# Mutations in a minibinder against a Rhodobacterales metal-binding protein

The target was a metal-binding protein from Rhodobacterales.

Target sequence: MGDRITVCATCREGAGRALADHLREKGVAVRLVECLNACSAPLALAVTGEGKATYLFTGVDPEAQAEEVVAFAALYRDAPRGEVADARPCGNLRFCLRGRIPA

Starting binder sequence: MKLKKRFRIFKEIARIMLLMGIIDPNGYKEAPAYLWDDDEPGPVGRMRIENGKVILFIDDDDRERIFTYSLKEFLAMN

The predicted pose of the binder on its target:
């Protein structure tokens, strides 16, 4: 299985669906899930791929940052083992990073 | 001290890891994760989950603090 973004949008369900649709239009494989965590933050998402590092973001603004997520997906796709060395091309998304799980 | 906020972040990440199938509430997997706090320029700690236990390694005032809980206990905390 290839790369995938999982969007957890319990508190922002409609906005998460809109982000998922946008990502799919750009050719990104996306899965929507209901996160049972009580969230005071907007969107949580995870970027995964077979044999690759996993990146976990929270507090993502699905409207303002949609293109930043697309940019990260491209960096992740092209990075060896999904390990993105420089996330500056994704703008403010890099400040939403909460966790990284090594490959 | 930002320890309470960091525990909340670690718990949120653990729940996401469960949702994604990276860890199992009763199973053994070593799943080290590097964790970030939005107030810091780099990672503020790491988390290791194995055999139903959670081990937190949190940077605090230039030293690493280590906390151990069962996964069930950790997820139930406020």
């Amino acid at each position: 299985m290839g790369d995938r973004i999982t969007v957890c949008a319990t508190c922002r369900e409609g906005a998460g669906r809109a982000l998922a649709d946008h990502l799919r239009e750009k050719g990104v494989a996306v899965r929507l899930v209901e996160c049972l965590n009580a969230c005071s933050a907007p969107l949580a998402l995870a970027v995964t791929g077979e044999g690759k590092a996993t990146y976990l973001f929270t507090g993502v603004d699905p409207e303002a940052q949609a293109e930043e997520v697309v940019a990260f997906a491209a960096l992740y796709r092209d990075a060896p083992r999904g390990e993105v060395a420089d996330a500056r091309p994704c703008g403010n998304l890099r400040f939403c990073l909460r966790g990284r799980i090594p490959a | 001290m930002k320890l309470k906020k960091r525990f909340r972040i670690f718990k949120e990440i653990a729940r996401i890891m469960l949702l994604m199938g990276i860890i199992d509430p009763n199973g053994y997997k070593e799943a080290p994760a590097y964790l970030w706090d939005d107030d810091e320029p780099g990672p503020v700690g790491r988390m290791r989950i194995e055999n139903g236990k959670v081990i937190l390694f949190i940077d605090d005032d230039d030293r690493e603090r280590i906390f151990t809980y069962s996964l069930k206990e950790f997820l139930a905390m406020n």

All structures and binding outcomes described here were computed, and none was measured experimentally.

## L19→V and A33→G

Together, L19→V and A33→G left predicted binding about level with the starting design, which remained the template for further mutations. In the binder's first helix, valine still touched target C35 but no longer reached V33. Position 33, in its first strand, had only grazed the target anyway. Gains and losses elsewhere may have cancelled out.

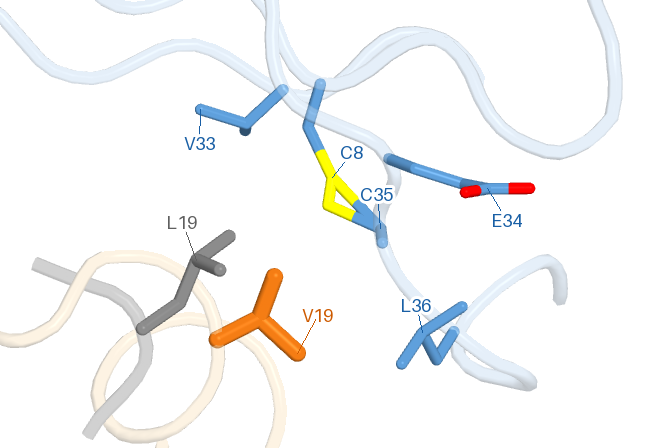
L19→V near target V33 and C35, with the old side chain gray, the new one orange and target residues blue. Throughout, dashed lines are the polar contacts of just the one model drawn; the description keeps to bonds found in a majority of the models.

## R15→T

The helix mutation R15→T was predicted to impair binding. Arginine had rested against target N37, and with threonine the binder had no reliable placement. A short, β-branched residue may lack the necessary reach or suit the helix poorly.

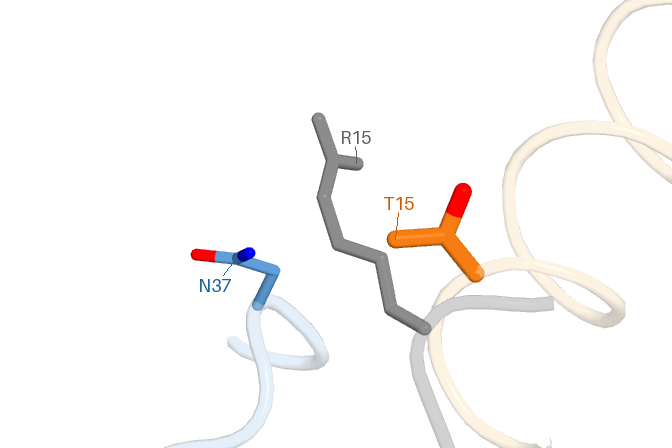
R15→T beside target N37.

## I22→Y

I22→Y made no appreciable difference in silico and was not kept. This binder loop residue left target I101 to lie against T48 and G49 and hydrogen-bond to the G2 backbone, apparently an even trade.

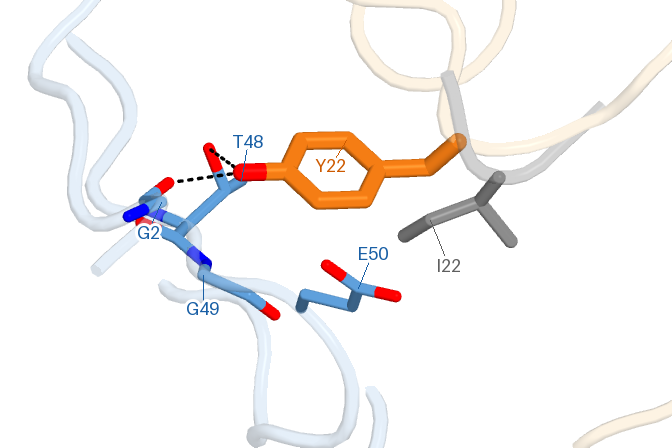
I22→Y with target G2, T48 and G49, the old binder overlaid on the new pose.

## M20→E

The M20→E variant outperformed the template in silico and replaced it. Methionine had packed from the helix onto target A46, whereas glutamate formed a salt bridge with R4, hydrogen-bonded to T6 and touched T48. A carboxylate probably suited this basic, polar patch of the target's sheet better. Binder I16 took over the A46 contact.

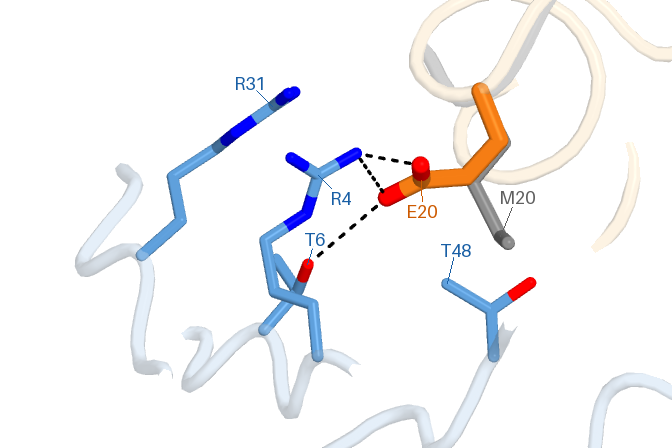
M20→E with target R4, T6, R31 and T48, the old binder overlaid on the new pose.

## L19→A and Y34→A

Combining L19→A with Y34→A had a strongly negative predicted effect. In the template, binder L19 lay against target R31, while binder Y34 packed against P102 and made a backbone hydrogen bond with R100. The variant gave no dependable pose. Alanine can still make backbone bonds, so lost side-chain packing was a plausible cause, but neither mutation could be blamed alone.

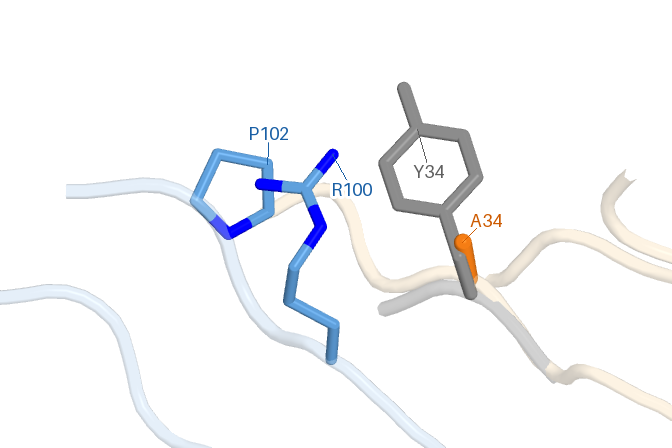
Y34→A beside target R100 and P102.

## I16→F

Predicted binding was weaker with I16→F. The ring kept the contact with target A46 and added L36 and L56, but farther along the helix, binder L19 lost target R31 and binder E20 lost T48. The extra bulk may have propped these neighbours away from the surface.

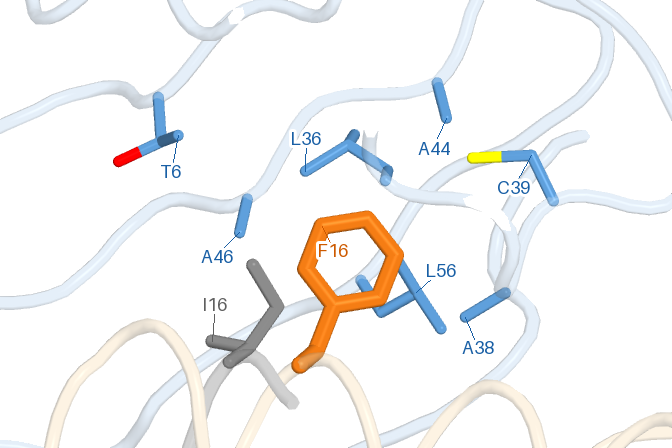
I16→F among target L36, A46 and L56.

## I13→F

I13→F, one helical turn earlier, underperformed in silico. Phenylalanine retained isoleucine's contacts with target G99 and I101 and also reached L56. However, binder E12 lost its hydrogen bond to target S40, and binder D38 its salt bridge to R98, suggesting that the ring fitted only at a cost elsewhere.

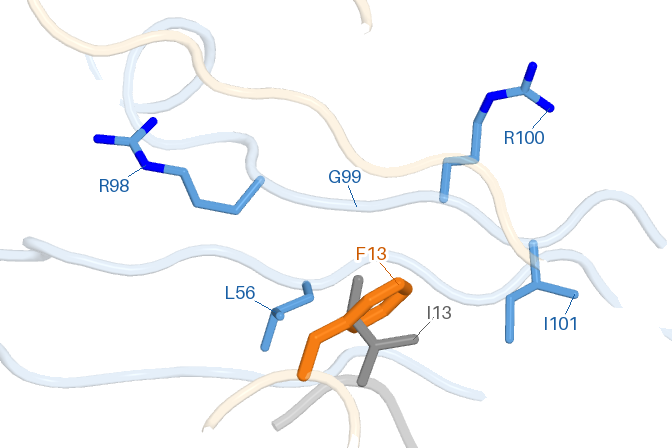
I13→F near target L56, G99 and I101.

## R8→M and D38→P

The pair R8→M and D38→P was predicted to improve binding, and both entered the template. Methionine touched target S40 as arginine had. In the loop after the binder's first strand, proline gave up the salt bridge to target R98 but still packed there and also met F95. That nonpolar contact could explain the gain, although neither mutation was tested separately.

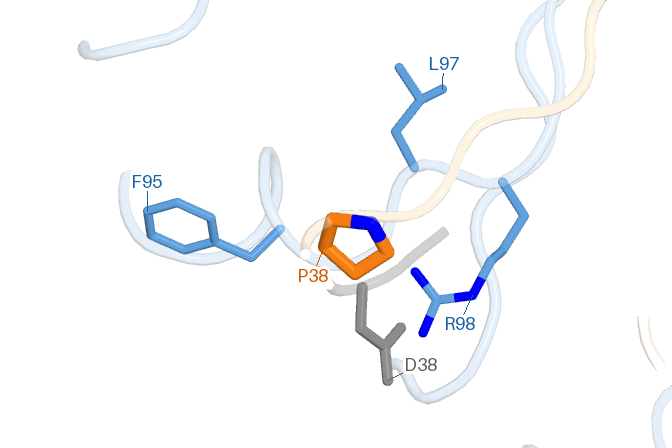
D38→P with target F95, L97 and R98.

## I13→W

With I13→W, predicted binding was far weaker. Isoleucine had sat against target G99 and I101, and the tryptophan variant could not be placed with confidence. Taken with the phenylalanine result, this suggested little room between the helix and that target strand.

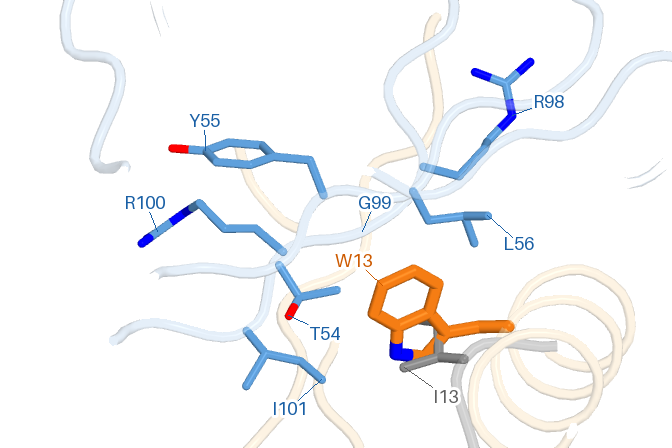
I13→W near target L56, G99 and I101.

## L19→N

L19→N underperformed by a wide margin in silico. Leucine had leaned on target R31, which asparagine only brushed. Binder M8, I13 and P38 also lost target S40, G99 and F95, respectively, though I13 gained L56. A short polar side chain probably could not supply the nonpolar packing that steadied this end of the helix.

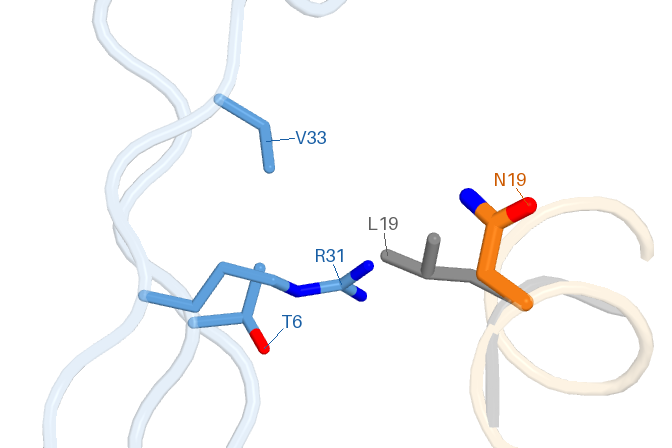
L19→N beside target T6, R31 and V33.

## W36→F

The predicted effect of W36→F was positive, and it was carried forward. Like tryptophan, phenylalanine packed against target L97 and R98 and made a backbone hydrogen bond with R98, but it also contacted G99 and R100. The smaller ring may have let the binder's strand settle more snugly along the target's. Binder E12 also gained a hydrogen bond to the backbone of target S40.

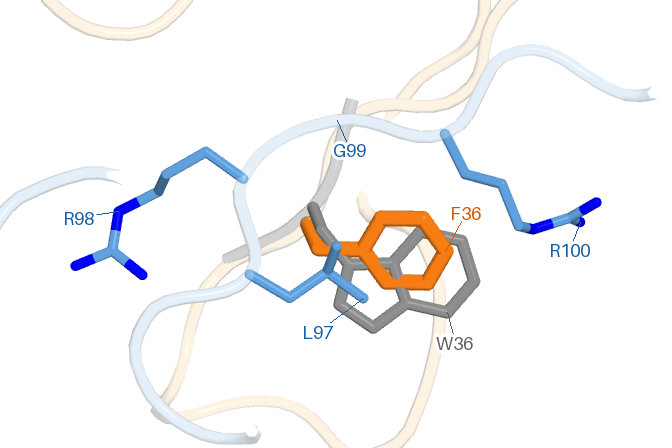
W36→F along target L97, R98, G99 and R100.

## I22→V

I22→V was predicted to impair binding severely. One carbon smaller than isoleucine, valine scarcely reached target I101, and binder E12 lost its bond to the target S40 backbone while picking up L56. Tyrosine had also given up I101 but found new partners of its own, which may explain why it was tolerated.

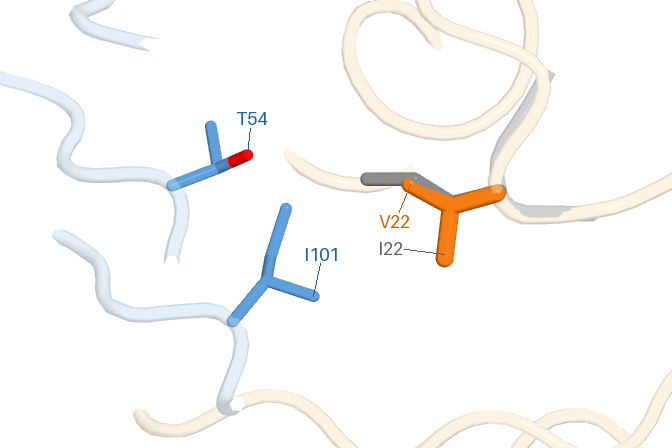
I22→V near target T54 and I101.

## R15→K

R15→K was essentially neutral in silico, so the template kept arginine. Lysine only skimmed target C35 and N37, where arginine had packed against N37. Given the threonine result, a long, positively charged, helix-friendly side chain seemed to matter more than that particular contact.

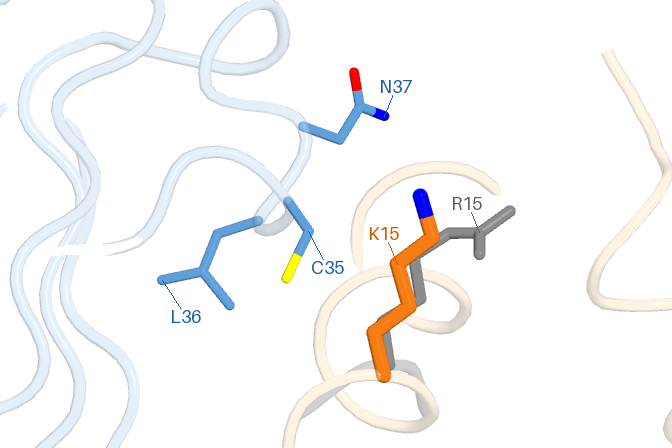
R15→K beside target C35, L36 and N37.

## A33→M

A33→M made predicted binding much weaker. Alanine had lightly touched target R100, I101 and P102. Methionine pressed against I101, but the binder shifted, losing contacts from M8 and E12 to target S40 and from L19 to target R31. The larger side chain appeared to act as a wedge.

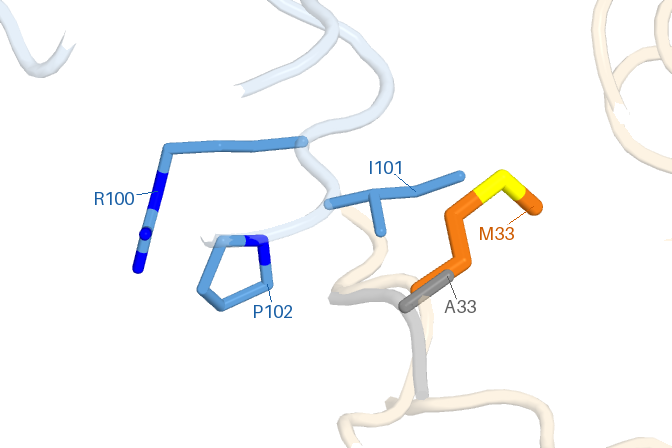
A33→M with target R100, I101 and P102.

## E12→M

Predicted binding was stronger with E12→M, and this variant became the template. Glutamate had touched target N37 and hydrogen-bonded to S40, whereas methionine packed against A38, L56 and T58. Along the same helix, binder R15 gained target L36 and binder I16 gained L56. Covering this largely nonpolar patch apparently outweighed both the lost hydrogen bonds and a new approach of binder K5 to the like-charged target R98.

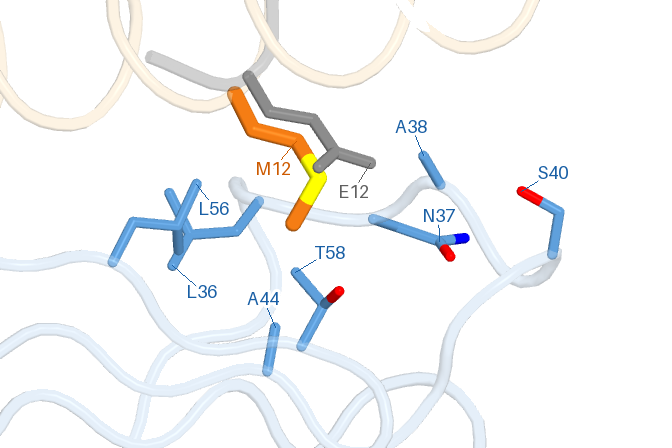
E12→M among target N37, A38, S40, L56 and T58.

## A33→Q

A33→Q had a negative predicted effect. Glutamine made fuller contact with target I101 than alanine had, but binder P32 came away from target P102. As with methionine, added bulk here seemed to disturb the packing elsewhere.

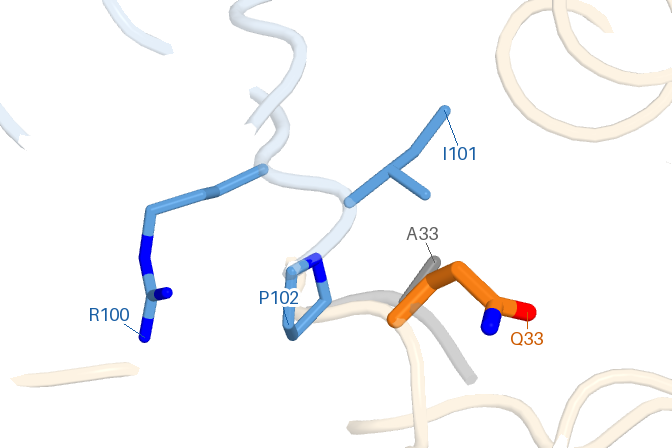
A33→Q with target R100, I101 and P102.

## The final design and what the predictions favor

The best design carried R8→M, E12→M, M20→E, W36→F and D38→P, and it far outperformed the starting binder in silico, with a confidently predicted interface.

Final binder sequence: MKLKKRFMIFKMIARIMLLEGIIDPNGYKEAPAYLFDPDEPGPVGRMRIENGKVILFIDDDDRERIFTYSLKEFLAMN

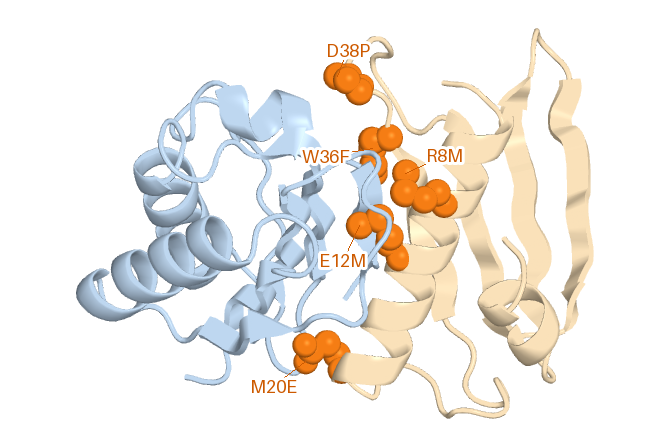
The final complex, with the target pale blue, the binder pale orange and side chains that differ from the start shown as orange spheres.

The modelled interface rested mainly on one binder helix and one strand. On the helix, the predictions favored methionine at 12 against target A38, L56 and T58, isoleucine at 13 and 16, and glutamate at 20, which ended up engaging target R4, T6 and R31. Position 15 suited a long basic residue, and 19 an aliphatic one such as leucine. In the following loop, position 22 needed enough reach to meet target I101 or an alternative patch.

On the strand, the predictions favored Y34 and F36, hydrogen-bonded through the backbone to target R100 and R98, with a small residue at 33. Proline at 38, against target F95, was favored in combination with methionine at 8.

They disfavored aromatic rings at 13 and 16, long side chains at 33, threonine at 15, asparagine at 19, valine at 22, and trimming both 19 and 34 to alanine. Extra local contact was a poor guide on its own, since several bulkier residues touched more of the target while predicted binding fell.